# Designing a nanobody against a Caulobacteraceae nuclease

The target was a nuclease from Caulobacteraceae, and the binder was a nanobody. The surface in question poses a mixed chemical problem. Exposed nonpolar and aromatic residues, among them Leu36, Trp55, Phe83 and Trp126, invite greasy contacts. Polar and charged groups such as Asn86 and Arg127 lie among them, along with backbone that can hydrogen bond. A binder has to cover the first kind without leaving the second unsatisfied.

Target sequence: MVGALALMSFAGAAHAQSVCQGSAPSVGVEIHGPVLQVLDSERLCVALGATPDQWVEVRLAPEPLQKTSAYPANRGSLMAVAFAQNITCKIVGAEGGLPVATCKVDDQSVRALTRQPAAYTAGQAWR

Starting binder sequence: QVQLQESGGGLVQAGGSLRLSCTYSGQTSNIFQAGWFRQAPGKERETVATILLPIGFAQYADAVKGRFTISRDNAKDTVYLEMNSLKPEDTAVYYCASKRIIGPGGFEVNWGQGTQVTVSS

Backbone model:
Amino acid sequence: MVGALALMSFAGAAHAQSVCQGSAPSVGVEIHGPVLQVLDSERLCVALGATPDQWVEVRLAPEPLQKTSAYPANRGSLMAVAFAQNITCKIVGAEGGLPVATCKVDDQSVRALTRQPAAYTAGQAWR
Amino acid sequence: QVQLQESGGGLVQAGGSLRLSCTYSGQTSNIFQAGWFRQAPGKERETVATILLPIGFAQYADAVKGRFTISRDNAKDTVYLEMNSLKPEDTAVYYCASKRIIGPGGFEVNWGQGTQVTVSS
């Protein structure tokens, strides 16, 4: 029976325009750096160093308290909160080949901020 | 470690055009974002346009969308601001700035000294 042709094209088409080329950090590692790219509602490119092989793509983890808002945070909300900001992320797992992280900007949860981005003014990214 | 030099400012009549250039020198290989900013007398400095250098992704302030274009030439370490359909309210000192990655978790912002743009009625 050939009904198993759910050939999921998973050749990273969603990453075609990612600037990140870095390896995933181990679970438990905390990373810190500017967000260079927001790829969609939950994926970020975070620079740990000067070159693309030090830029790490992460997927935002659901917080334990956000059972009803796992999705759909949209890309625009994540851009408003995180793009070009220094972000701190703790790697808590991996899904689909990406490290999964809980992240904060200005010591506030990114996921909480994305639910109300109009009330948040990002820190001075250009100061 | 990074120096920025603006050029191309001047006096122009309303409806006219100017092109600003910003050339960066020094440790430029780790610059990932650049931008143009402006400050009119008595006002706070405001963002005009920014560009993410590796992929050319640009963002604009609402007041300049459709009239200004930011672009880059990575081979020349230069960022441009093409300003068209200029209005008197565009009169300001225009500053170029860049963000350079300086290590894990950090970047620094470097600013140019500014170039005057004056738009007369």

Every structure and every outcome described here was computed by a prediction model; no binding was measured in the laboratory. Residues are numbered in order along each chain as shown. Each candidate was compared with the baseline, meaning the best design up to that point.

## CDR1 and the CDR3 turn

The first candidate carried Q33L, which put a nonpolar side chain in CDR1 in place of a polar one. Predicted binding was about level with the starting design, so the baseline stayed as it was. The model had not placed the starting design reliably, so Gln33 had no trustworthy contacts to compare. Leu33 was modelled against the target's Leu36 and Trp126, a plausible nonpolar match, but one that brought no predicted advantage.

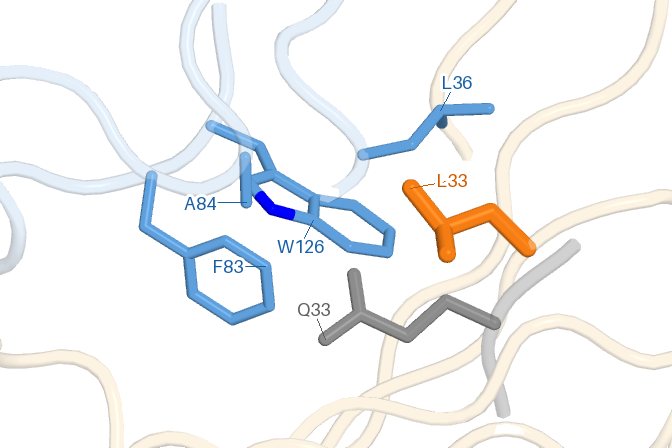
Close-up of Q33L, with the old side chain in gray, the new one in orange and the target's Leu36, Phe83, Ala84 and Trp126 in blue. In every panel, a dashed line is a polar contact in that particular model; a bond that most other predictions lack is treated as absent in the text.

N30H, also in CDR1, exchanged an amide for an aromatic ring that can still hydrogen bond. The model again computed no real difference, and the mutation was not kept. Neither Asn30 nor His30 was placed reliably, so the contacts cannot explain the result.

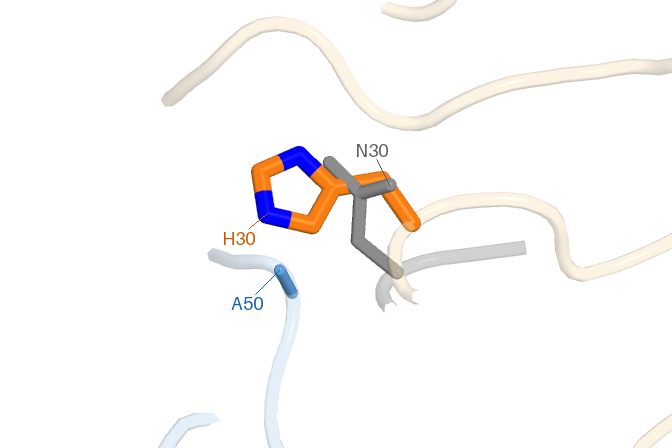
Close-up of N30H beside the target's Ala50.

G105K placed a long, positively charged side chain in the CDR3 turn, where glycine had none. This candidate was predicted to bind better and became the baseline. Lys105 was modelled in a salt bridge with the target's Asp107. Opposite charges probably helped, although the lack of a reliable starting pose prevents a full before-and-after comparison.

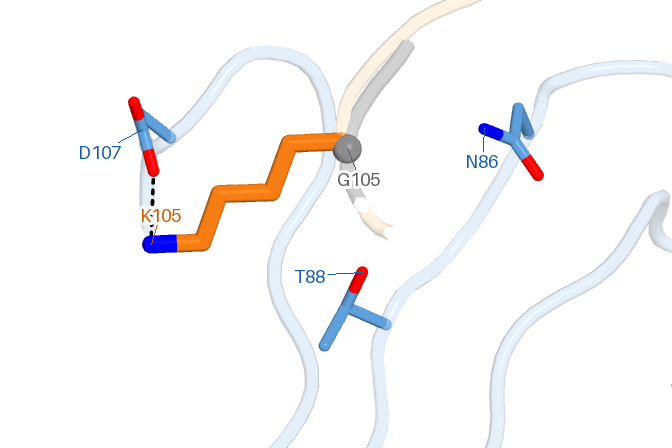
Close-up of G105K with the target's Asn86, Thr88 and Asp107, the old binder laid onto the new pose.

## CDR2, CDR1 and the end of CDR3

I55A trimmed a branched nonpolar side chain in CDR2 down to a methyl group. The modelled interaction became much weaker, and Ile55 was retained. In the baseline, Ile55 had lain against the target's Leu36 and Trp55; with Ala55, the model no longer gave a reliable placement. Alanine probably offered too little nonpolar surface to those two large residues.

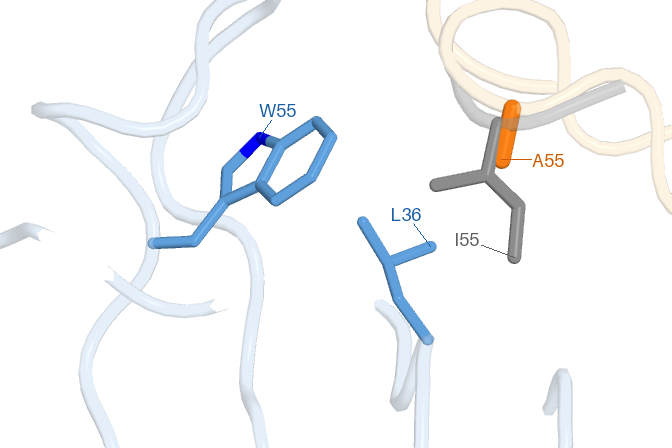
Close-up of I55A with the target's Leu36 and Trp55.

F32N, in CDR1, replaced an aromatic ring with a small polar amide. It was computed to be strongly unfavorable, and the baseline did not change. Phe32 had rested on the target's Pro34, while Asn32 came without a dependable pose. A polar group was likely a poor substitute for a nonpolar one against proline.

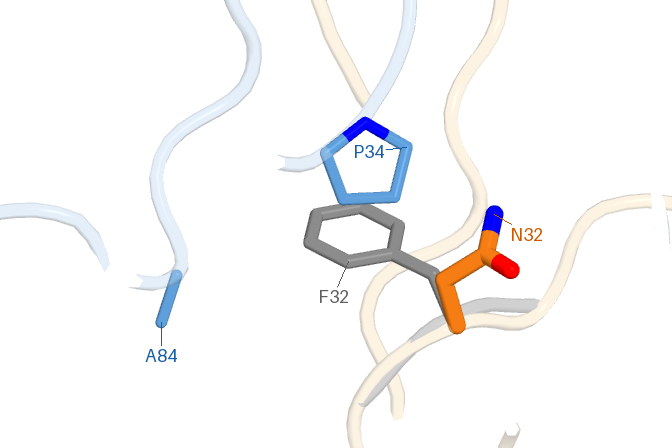
Close-up of F32N with the target's Pro34 and Ala84, the variant laid onto the earlier design's pose.

V109E introduced a negative charge near the end of CDR3. Predicted binding was roughly unchanged, and Val109 stayed. Val109 had touched the target's Trp126. Glu109 kept that contact and added a salt bridge with Arg127, plus a side-chain hydrogen bond to that residue's backbone. Elsewhere, the binder's Arg45 gained a hydrogen bond to the backbone of Arg127, and Phe107 a contact with Asn86. The contacts do not show why so many additions brought no predicted gain.

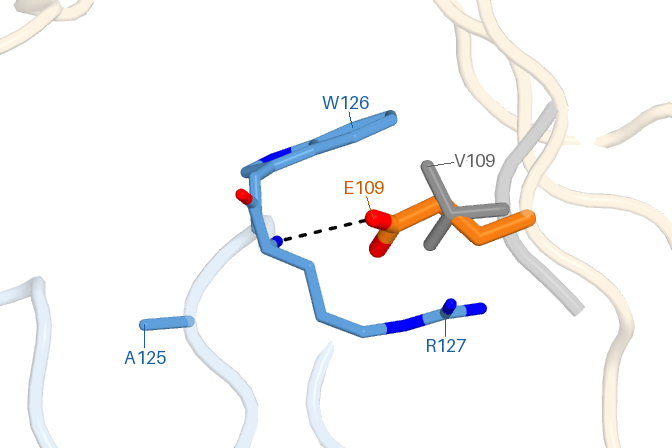
Close-up of V109E with the target's Ala125, Trp126 and Arg127, the old binder laid onto the new pose.

P54N exchanged a nonpolar ring in CDR2 for a polar amide. The result was a predicted loss, and Pro54 was kept. The proline had sat against the target's Leu36 and Trp55, whereas the model gave no trustworthy placement for Asn54. The likely reason is that asparagine suits such nonpolar neighbors less well.

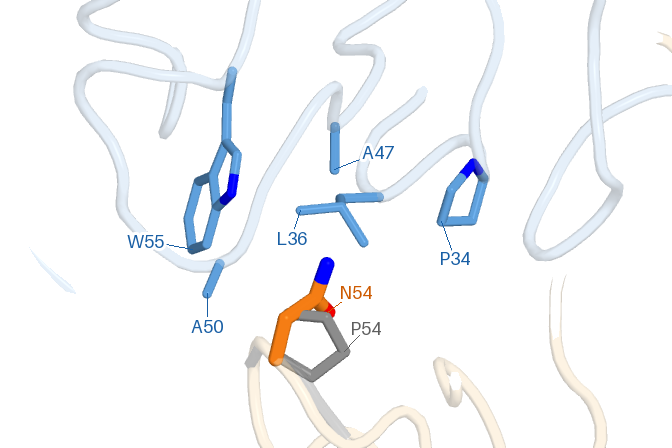
Close-up of P54N with the target's Pro34, Leu36, Ala47, Ala50 and Trp55, the variant laid onto the earlier design's pose.

## CDR1 and CDR3 near Trp126

Q33A shortened the CDR1 side chain at position 33 and removed its amide. This candidate was predicted to bind worse than the baseline, so Gln33 remained. Gln33 had been in contact with the target's Trp126, and the model lost its confidence in the pose once alanine was there. With no dependable new contacts, the cause stays open.

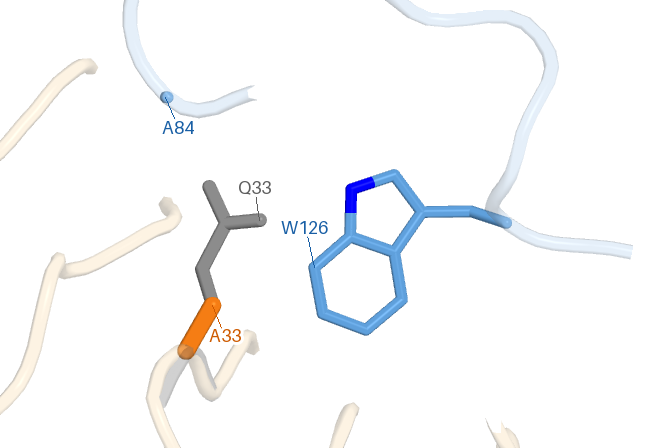
Close-up of Q33A with the target's Ala84 and Trp126, the variant laid onto the earlier design's pose.

F32V returned to the neighboring CDR1 position, this time with a smaller side chain that was still nonpolar. It brought a predicted gain and was carried forward. Val32 kept the contact with the target's Pro34 and added Gly49. The pose also shifted: Asn30 formed a hydrogen bond with Gln54, Gln33 formed one with Asn86, and Leu52 moved from Phe83 to Pro34. In exchange, Ile101 lost Pro34 and Pro104 lost His32. Together with F32N, this suggests that nonpolar character at position 32 matters more than an aromatic ring.

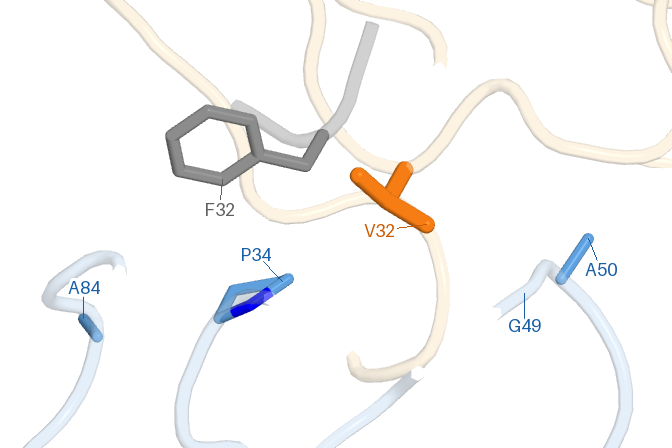
Close-up of F32V with the target's Pro34, Gly49, Ala50 and Ala84.

G106K + V109A combined two CDR3 mutations, one adding a positive charge and the other trimming a nonpolar side chain. Predicted binding was stronger, and both entered the baseline. Gly106 had only grazed the target's His32, and Lys106 showed no lasting contact at all. Ala109 kept Trp126 and also met Arg127. As the pose moved, Val32 exchanged Pro34 and Gly49 for Leu36, Ala50 and Trp55, while Asn30 lost its hydrogen bond to Gln54. The two mutations were never separated here, so neither can be credited alone.

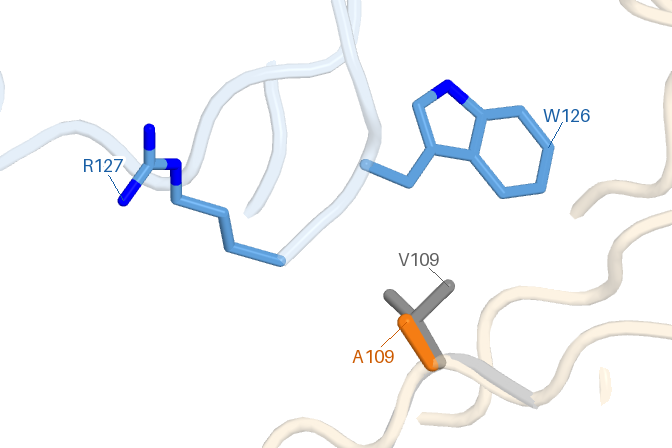
Close-up of V109A with the target's Trp126 and Arg127, the old binder laid onto the new pose.

Q33E kept nearly the size of glutamine but made position 33 negatively charged. The modelled interaction got far weaker, and the mutation was dropped. Gln33 had again been touching the target's Trp126, and Glu33 had no reliable pose. A full charge probably sits badly against that largely nonpolar ring system.

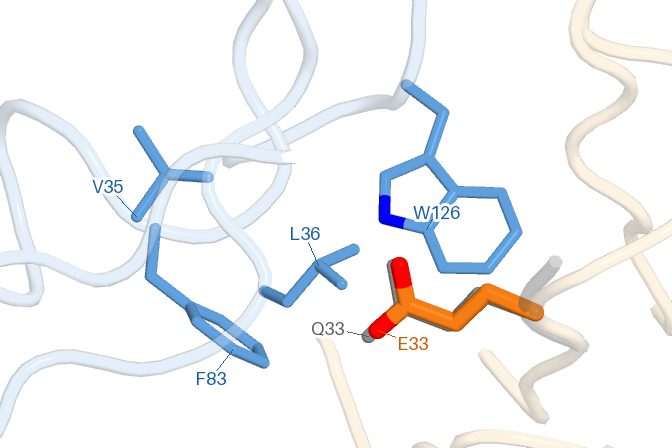
Close-up of Q33E with the target's Val35, Leu36, Phe83 and Trp126, the variant laid onto the earlier design's pose.

Q33A was then tried again, now alongside Val32, Lys106 and Ala109. This time it was computed to be favorable and joined the baseline. Both Gln33 and Ala33 contacted the target's Trp126, so the contact list does not explain the gain. A small nonpolar side chain may simply suit tryptophan in this pose. The reversal from the earlier attempt shows that the prediction for this position depended on its surroundings.

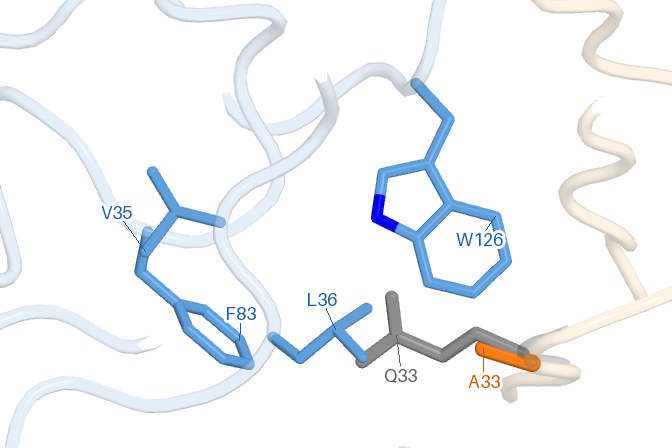
Close-up of Q33A with the target's Val35, Leu36, Phe83 and Trp126.

## CDR2 and the start of CDR3

L52V shortened a nonpolar side chain in CDR2. The candidate was predicted to bind worse, leaving Leu52 in place. Leu52 had reached the target's Val19, Leu36 and Trp55; Val52 kept the last two but lost Val19, and the binder's Ile55 lost Trp55. The smaller side chain probably covered less of this nonpolar surface.

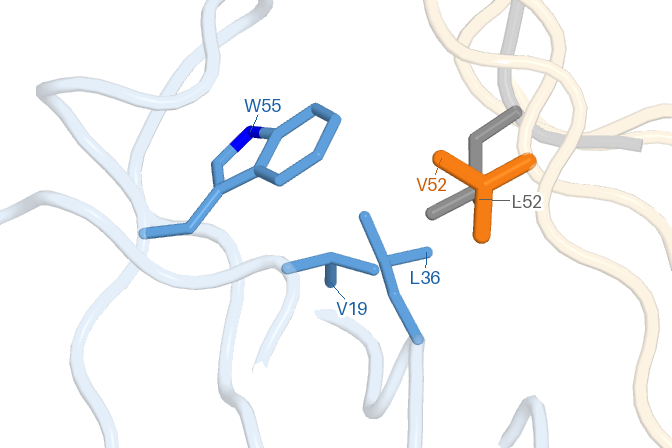
Close-up of L52V with the target's Val19, Leu36 and Trp55.

A97I enlarged a nonpolar side chain at the start of CDR3. Predicted binding became stronger, and Ile97 was carried forward. Both side chains met the target's Trp126, but isoleucine probably offered it more nonpolar surface. Thr47 gained a side-chain hydrogen bond to the backbone of Gln124. Against that, Phe37 and Ala109 lost Trp126, and Trp111 lost Ala125.

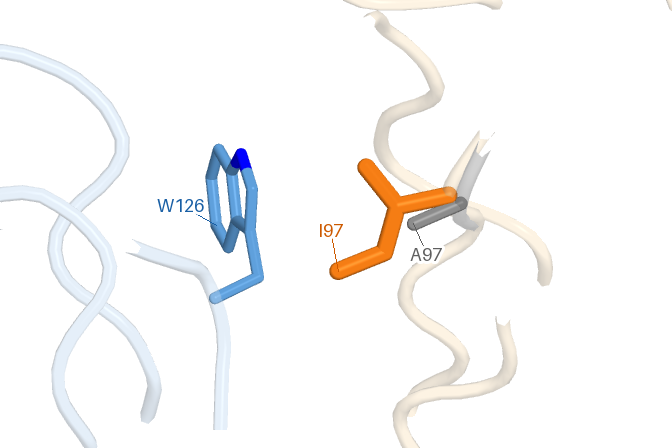
Close-up of A97I with the target's Trp126.

## CDR1 and CDR2 at the edges

N30L replaced the CDR1 amide with a nonpolar side chain. It was computed to be highly unfavorable, and Asn30 stayed. Asn30 had rested on the target's Ala50, a contact that Leu30 almost lost, and Thr50 of the binder came away from Trp126. These modest changes do not fully account for so large a predicted drop.

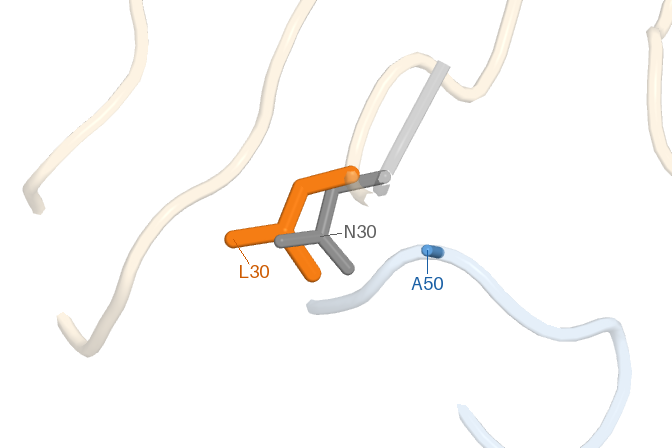
Close-up of N30L with the target's Ala50.

Q59L removed an amide from CDR2 while keeping a side chain of similar size. A large predicted loss followed, and Gln59 was retained. Its side chain had hydrogen bonded to the backbone of the target's Leu36 and touched Phe83; Leu59 kept only Phe83. The pose shifted, costing Ala33 and Thr50 their contacts with Trp126 and Thr47 its side-chain hydrogen bond to Gln124. New contacts from Thr47 to Trp126 and from Lys99 to Ala84 did not make up for this in the prediction. Leucine's inability to replace the lost hydrogen bond is a likely part of the cause.

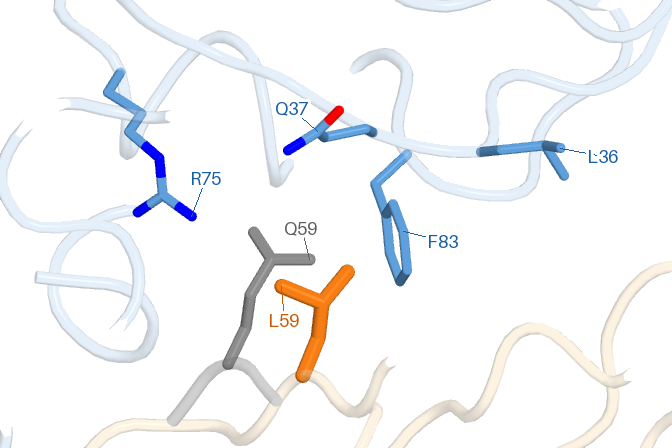
Close-up of Q59L with the target's Leu36, Gln37, Arg75 and Phe83.

## The finished interface

The best design overall was the baseline after A97I. It carried F32V, Q33A, A97I, G105K, G106K and V109A, and was predicted to bind far better than the starting design, now with a confidently modelled interface.

Final binder sequence: QVQLQESGGGLVQAGGSLRLSCTYSGQTSNIVAAGWFRQAPGKERETVATILLPIGFAQYADAVKGRFTISRDNAKDTVYLEMNSLKPEDTAVYYCISKRIIGPKKFEANWGQGTQVTVSS

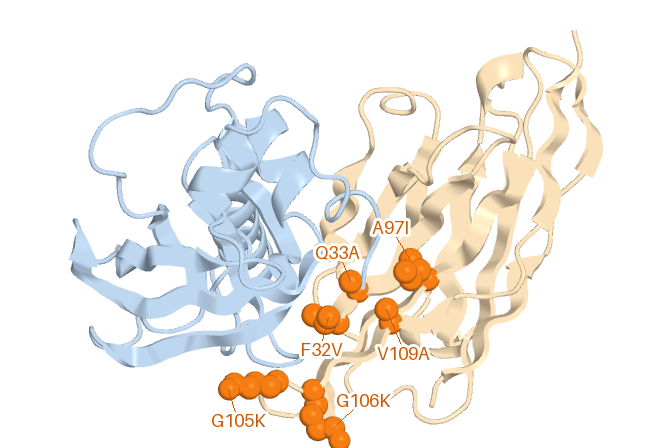
The whole final complex, with the target in pale blue, the binder in pale orange and the side chains that differ from the start as orange spheres.

## What this target wants from a binder

The predictions favor a nonpolar CDR2 surface over the target's Val19, Leu36 and Trp55. Leu52, Pro54 and Ile55 carried it, and every shorter or more polar replacement tried there was predicted to weaken binding. Position 32 favored a compact nonpolar side chain over a polar one.

Around Trp126, the predictions favor isoleucine at position 97 and, in the final setting, alanine at position 33. Alanine was unfavorable there in an earlier setting, and a negative charge was strongly so. At position 109, glutamate made no predicted difference, while alanine was tested only together with G106K.

Polar groups still have a place. Gln59 is best kept for its hydrogen bond to the backbone of Leu36, and Asn30 should not become leucine. Lysine at position 105 was favorable, but its modelled partner changed from Asp107 to His32, so the salt bridge is an uncertain explanation. Phe57, Lys99, Ile101 and Phe107 also made contacts in the final model, but were never varied; their importance remains untested even in prediction.